# Fitting an antibody to an anti-sigma factor antagonist

How can a binder cover exposed hydrophobic side chains while also accommodating the charges around them? This site on the anti-sigma factor antagonist from a Bacillota bacterium mixes both kinds of chemistry across its helices and loops. All structures and binding effects described here are computed, not measured.

Target: MDIAIRRKRNALIVSLDGELDLATAAEVKERVDAALAANAKVNHLIWDLEKVGFIDSSGLAVLLGRYKEIQARSGKVIALRALEPVRRVLTMAGMERIMQFADTEEQALAQIGGKR

Starting antibody Fv: VH: QVQLLESGGKLVKPGGSLRLSCAASGFTFSDSAMIWIRQAPGKGLEWISYISGRRGRKIYADSLMGRFTISRDNAKNSLYLQMNSLRTEDTAVYYCARVYFGSDAEYGYDDDSIHWGQGTLVTVSS VL: DIVMTQSPLSLPVTPGEPASISCRSSQSLEDDDGINLLEWYLQKPGQSPQLLIYLVAIRVSGVPDRFSGSGSGTDFTLKISRVEAEDAGVYYCMQIYESRMTFGGGTKVEIK

Computed backbone of the complex, before any changes:
Amino acid sequence: MDIAIRRKRNALIVSLDGELDLATAAEVKERVDAALAANAKVNHLIWDLEKVGFIDSSGLAVLLGRYKEIQARSGKVIALRALEPVRRVLTMAGMERIMQFADTEEQALAQIGGKR
Amino acid sequence: QVQLLESGGKLVKPGGSLRLSCAASGFTFSDSAMIWIRQAPGKGLEWISYISGRRGRKIYADSLMGRFTISRDNAKNSLYLQMNSLRTEDTAVYYCARVYFGSDAEYGYDDDSIHWGQGTLVTVSS
Amino acid sequence: DIVMTQSPLSLPVTPGEPASISCRSSQSLEDDDGINLLEWYLQKPGQSPQLLIYLVAIRVSGVPDRFSGSGSGTDFTLKISRVEAEDAGVYYCMQIYESRMTFGGGTKVEIK
């Protein structure tokens, strides 16, 4: 799993390349938690999922756990470029109730800024 | 349609070695994590090993004591289990399984959450 | 390794009646975010096992809503509100909290 983390204003943009699964979930969790802890002014989280080809329950738990942290910061979670089959897994798991979907980074940033 | 077919199970003597194969079709094999699970006659399920899709990270059950090796060949859509130093307690049906939450992204798939092969019997007996 | 203990081992059920299966883990399956990493599987007679429920309570697509999961920490329950003939088989809980996944011993549901 390749993990790239960027900050843009009050959003943390996490780009993942590989599988978000049992074998990688702990590393992703640790890296994102460290970045959130180091950036107390960050309220929002954007998951760039374009290069994620697979997700399991361990991966969903990582997404849910980070949603709880962002919710505590009164922010939003955006799933950016979630493609099939990952998009369908997220939908079937009900993740649309806790995150928004975006097709471009510009769209994701607009969703954050356009509401507050 | 997803298909997984295990092969290579046979009668072997204690201390012997055996390699199991799992042929996969109907999905993008290189994107799926795979597992081996076994079931001794009349007993419950026992997880054996896990291998991730693209990076091939491997995880093993402690009970195997380093005797088993999982591997995959993504070009051949195949999963393998090398079993060494076999013991009578290794007698079981061995299943390969695709680890996937399954939503049907393509019309015509049934339930894609997990797909298991039909199993191959390994008997370890003197 | 995390030991998963199921009860009962055998559960005869009259069609249309509820069924309840207990699963207990030797340590908490709750992660730092309060998420419990437990799954339920069904192995029907003569078939390979199938996933029913993940993350304690989320049903896999196509699993009827008569199946429900609950619990946290070390104690988990699978309930079938009205058992049907097709529900016969062996039910397993499995933890994915550690990368070394372990199954419970199984609960055989029999239709009387």

Numbering is sequential along each chain. Binder residues carry the label VH or VL, and each step is compared with the current lead, the best design so far.

## CDR-L1 and the heavy-chain loops

Step 1. What does VL D31->A do?

Result: The modelled interface improves greatly, and the edit is kept. The aspartate only grazes target A61, and the alanine only grazes target K29. Nearby, VL I35 gains contact with target K68, and VL S99 gains a hydrogen bond to the backbone of target L22. Removing a charge from this acidic loop may let its neighbours settle better.

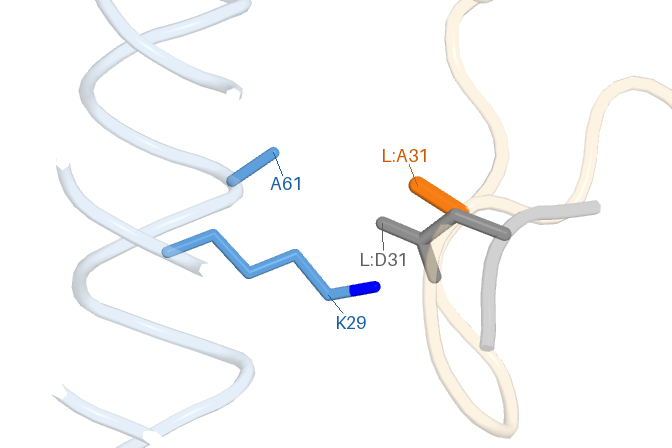
VL D31->A near target K29 and A61, with the old side chain gray, the new one orange and target residues blue. Only one of the repeated predictions is pictured each time, with dashes for its possible hydrogen bonds; the text counts only contacts that most of the models share.

Step 2. How does VH R57->K/S103->D fare?

Result: The pair is predicted to strengthen binding, and both edits carry forward. The lysine keeps the arginine's contact with target A23. VH position 103 leaves target P85 to lie against target R88 and M92, forming a salt bridge with R88. That charge pairing is a plausible cause, but neither edit is tested alone.

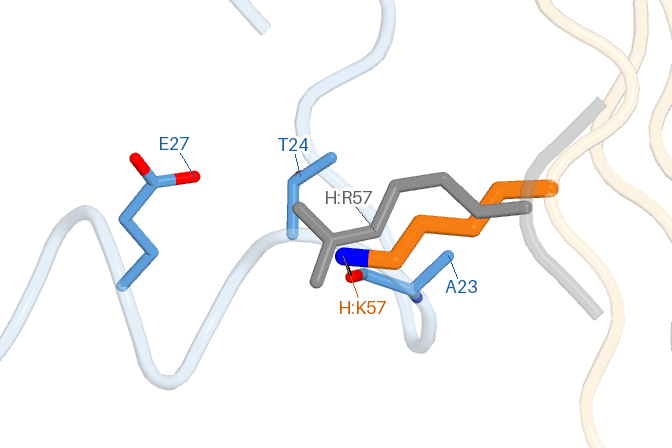
VH R57->K with target A23, T24 and E27.

Step 3. What follows from VL G34->Y?

Result: The modelled interface deteriorates sharply, and the current lead stays. Tyrosine rests against target K68, which glycine hardly reaches, but VL D33 loses target G65 and VH R55 loses packing against target G18 and E19. The added bulk may shift the binder.

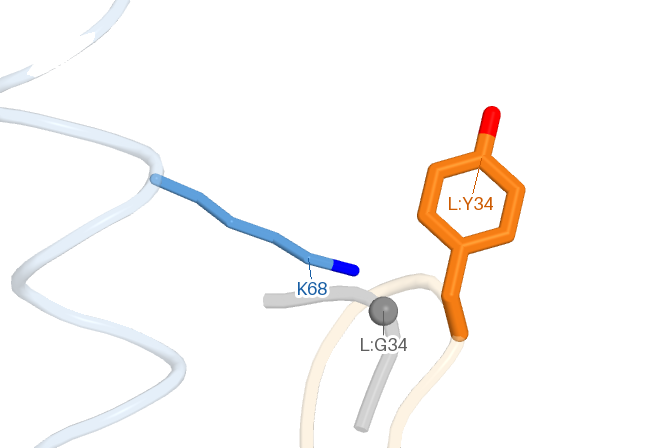
VL G34->Y beside target K68.

Step 4. What is the effect of VH Y100->F?

Result: It is predicted to be strongly deleterious and is dropped. Tyrosine brushes target R88, whereas phenylalanine makes no lasting target contact. The hydroxyl seems to matter, though these contacts do not explain so large a loss.

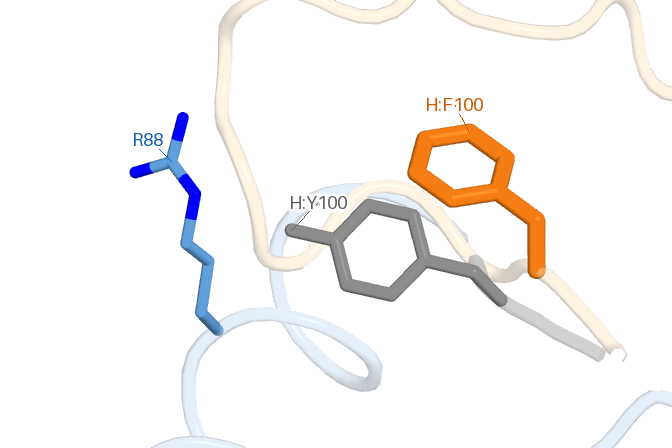
VH Y100->F with target R88.

Step 5. How about VH G53->D?

Result: This edit is predicted to impair binding severely and is discarded. Glycine lightly touches target E19; with aspartate, the complex cannot be placed reliably. Charge repulsion or lost backbone freedom could be responsible.

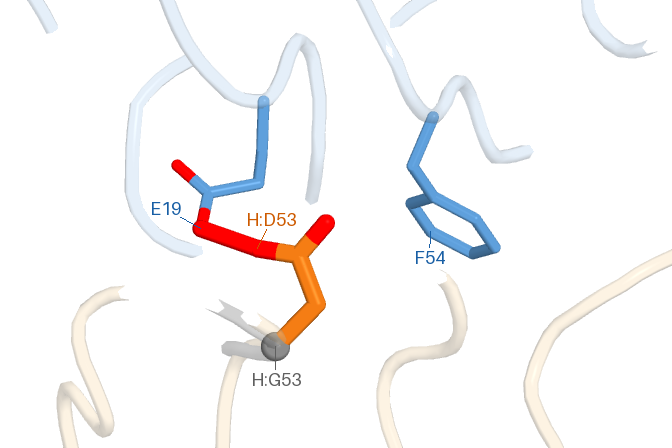
VH G53->D near target E19 and F54.

Step 6. What happens with VH S52->R?

Result: It is predicted to weaken binding greatly, so serine stays. Serine sits just within reach of target E19 and D21, while the arginine variant has no dependable binding geometry. Despite its complementary charge, arginine may be too large here.

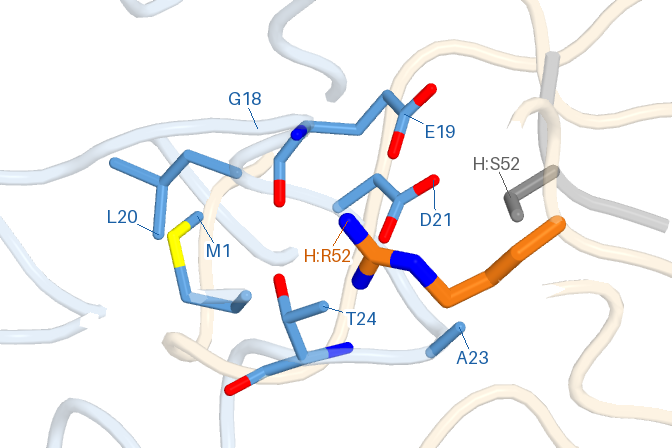
VH S52->R laid onto the earlier design's pose, near target E19, L20 and D21.

Step 7. What does VL D33->F bring?

Result: The modelled interface deteriorates markedly, and aspartate is retained. Phenylalanine keeps contact with target G65 and adds target K68 and E69, but cannot form aspartate's salt bridge to target R66. VL D32 picks up that partner, while VH D103 loses target M92. The new packing apparently does not repay the rearrangement.

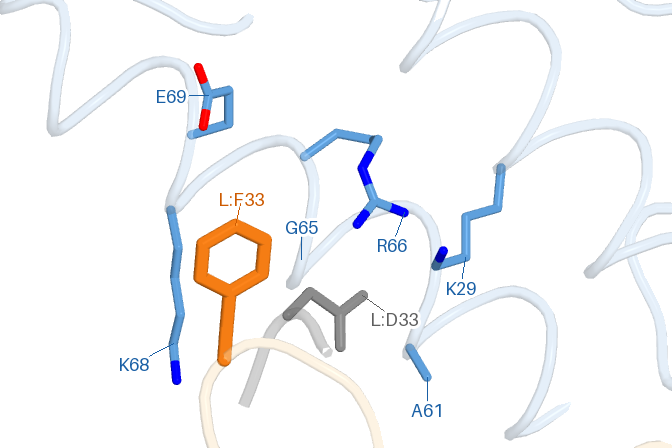
VL D33->F among target G65, R66, K68 and E69.

## Around target F54 and L22

Step 8. How does VH Y100->Q compare?

Result: It is predicted to impair binding greatly and is set aside. A faint contact with target R88 gives way to one with target F54. Hydrogen bonds from VH Y50 to target D56 and from VH R55 to target E19 disappear. Together with step 4, this suggests that neither a ring nor polarity alone replaces tyrosine.

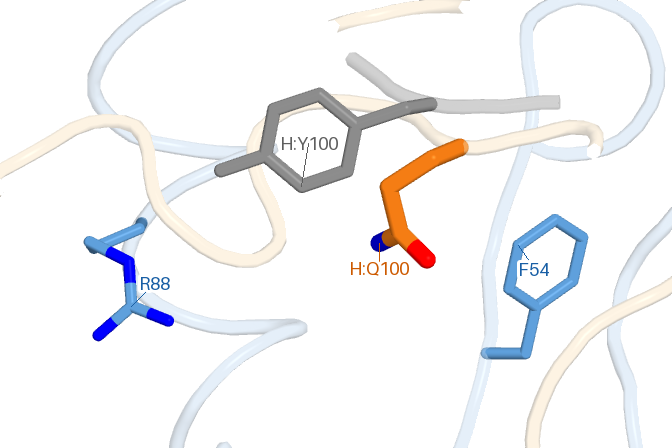
VH Y100->Q with target F54 and R88.

Step 9. What comes of VH S52->H/D103->E?

Result: The pair is predicted to be highly deleterious, and neither edit is kept. In the current lead, VH S52 skims target E19 and D21, and VH D103 pairs with target R88; the variant yields no trustworthy arrangement. Crowding at VH position 52 would fit step 6, but the longer acid may also contribute.

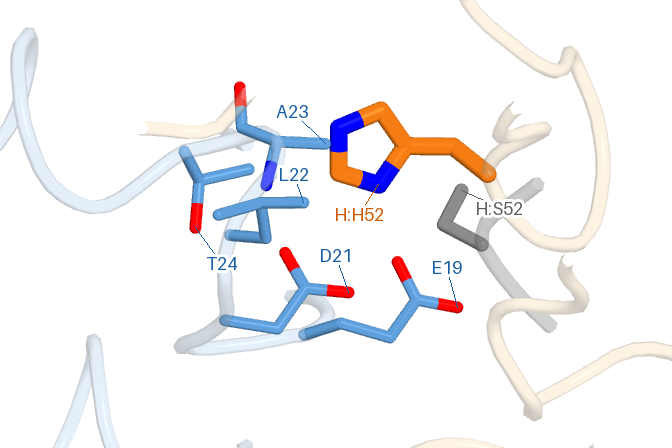
VH S52->H laid onto the earlier design's pose, near target E19, D21 and L22.

Step 10. What does VH A33->V change?

Result: The modelled interface deteriorates substantially, so alanine remains. Both side chains contact target F54, but with valine the hydrogen bonds lost in step 8 vanish again, despite some gains elsewhere. The branched side chain may displace neighbouring CDR-H2.

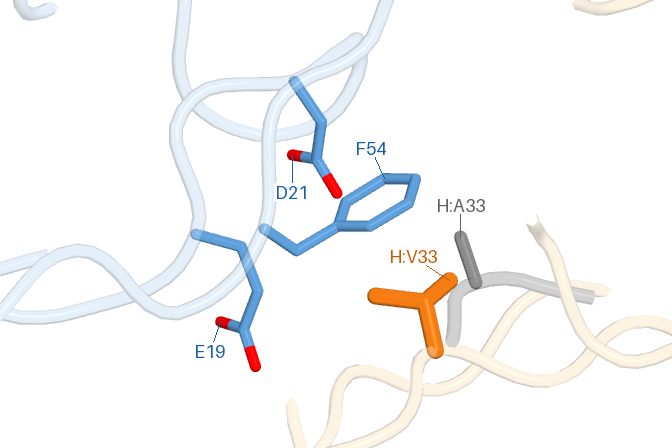
VH A33->V with target E19, D21 and F54.

Step 11. And VH V99->T?

Result: This edit is predicted to weaken binding considerably and is dropped. Valine lies against target F54, which threonine scarcely touches. The two are similar in shape, so a hydroxyl probably suits this aromatic surface less well than a methyl group does.

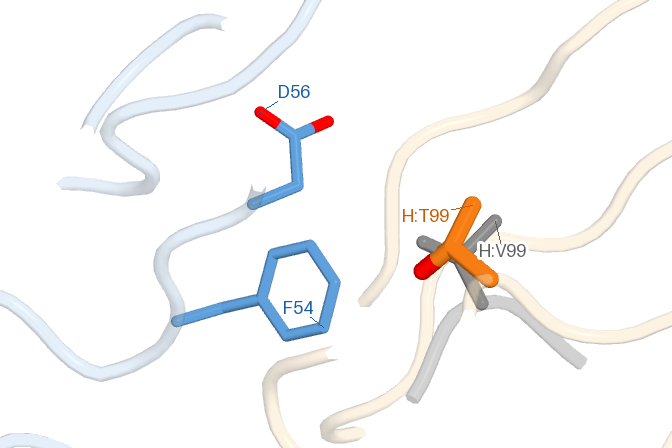
VH V99->T beside target F54 and D56.

Step 12. How does VH I59->S/VL S99->N turn out?

Result: The modelled interface deteriorates greatly, leaving the current lead unchanged. VH I59 covers target L22 and A23, whereas serine there just reaches L22. VL N99 still contacts target L22 but lacks the hydrogen bond to its backbone. Either loss could matter, as could the loosened hold of VH R55 on target G18 and E19.

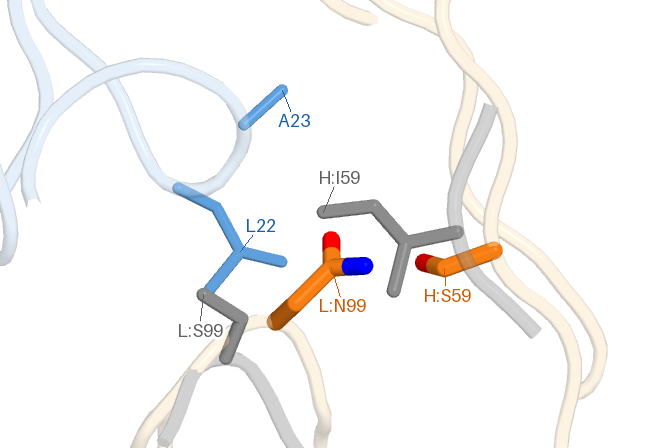
VH I59->S/VL S99->N around target L22 and A23.

## The helical face around target S57 and L60

Step 13. What is the outcome of VH Y100->W/VL L55->N?

Result: Together they are predicted to impair binding severely, and both are discarded. Beforehand, VL L55 rests on target L60 and A61, and VH Y100 grazes target R88. Afterwards, the binder's placement is too uncertain to read contacts. The larger ring, the lost hydrophobic side chain or both may be responsible.

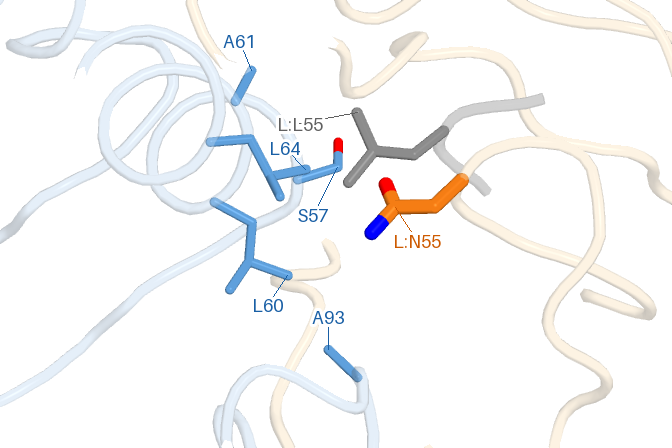
VL L55->N laid onto the earlier design's pose, near target S57, L60 and A61.

Step 14. What does VH F101->L do?

Result: It is predicted to improve binding and joins the current lead. Leucine preserves phenylalanine's contacts with target D56 and S57 and adds target V89. A smaller aliphatic group may fit this surface better, even though VH R55 loses its salt bridge to target D17 and its contact with target G18.

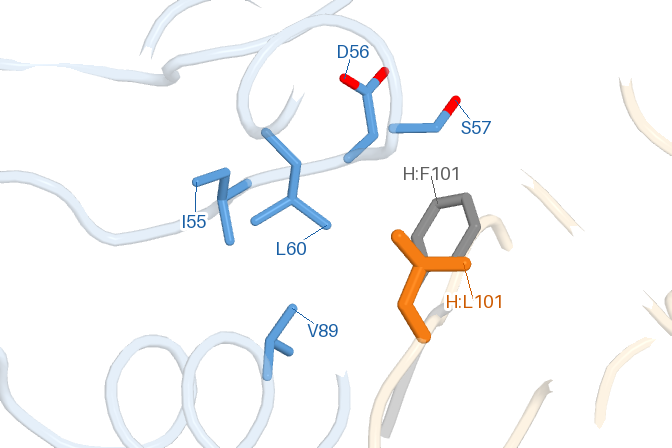
VH F101->L with target D56, S57 and V89.

Step 15. How does VL L55->R fare?

Result: It is predicted to be strongly deleterious, so leucine stays. Leucine sits against target L60 and A61, while arginine leaves no reliably modelled complex. This nonpolar patch probably disfavors polar or charged partners, which also fits step 13.

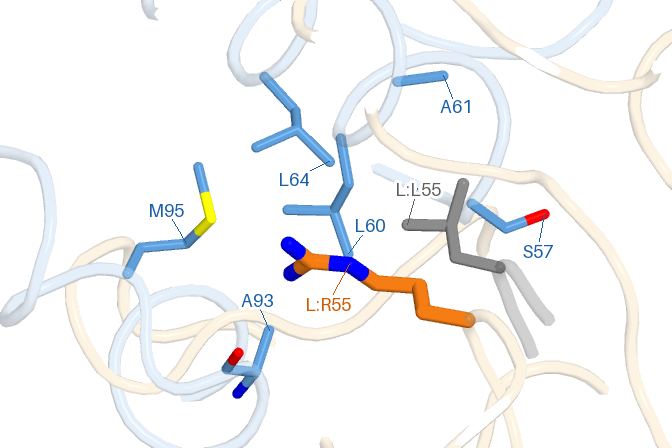
VL L55->R laid onto the earlier design's pose, near target L60, A61 and L64.

## What this target wants

The best design combines VL D31->A with VH R57->K/S103->D/F101->L. It is predicted to bind far better than the start, and its interface is modelled with confidence.

Final design: VH: QVQLLESGGKLVKPGGSLRLSCAASGFTFSDSAMIWIRQAPGKGLEWISYISGRRGKKIYADSLMGRFTISRDNAKNSLYLQMNSLRTEDTAVYYCARVYLGDDAEYGYDDDSIHWGQGTLVTVSS VL: DIVMTQSPLSLPVTPGEPASISCRSSQSLEADDGINLLEWYLQKPGQSPQLLIYLVAIRVSGVPDRFSGSGSGTDFTLKISRVEAEDAGVYYCMQIYESRMTFGGGTKVEIK

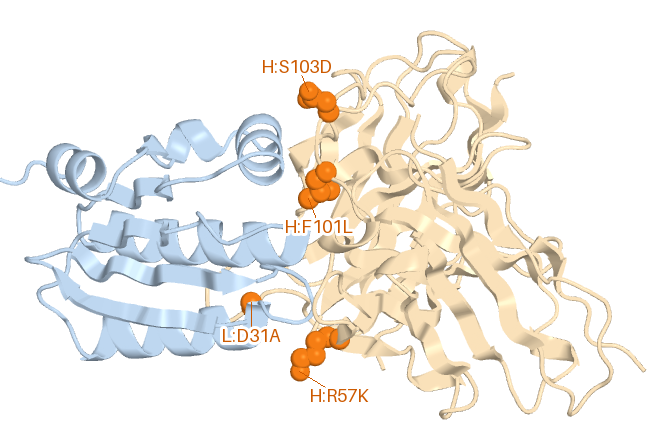
The whole final complex, with the target pale blue, the binder pale orange and side chains that differ from the start as orange spheres.

The predictions favor closely fitted nonpolar side chains: VH A33 and V99 on target F54, VH I59 on target L22 and A23, VH L101 against target V89, and VL I35 and L55 along the helix bearing target A61.

Around these, they favor matched polar partners. The acids VL D32, VL D33 and VH D103 pair with target K29, R66 and R88, respectively, and basic VH R55 pairs with target D2. Hydrogen bonds link VH Y50 to target D21 and D56, VL E39 to target S57, and VL S99 to the backbone of target L22.

Lightly contacting positions matter too: the models prefer alanine to aspartate at VL position 31, and tyrosine at VH position 100. They argue against enlarging VH A33, VH S52, VH G53 or VL G34, putting polar groups at VH V99 or VL L55, or trading the charge of VL D33 for an aromatic ring.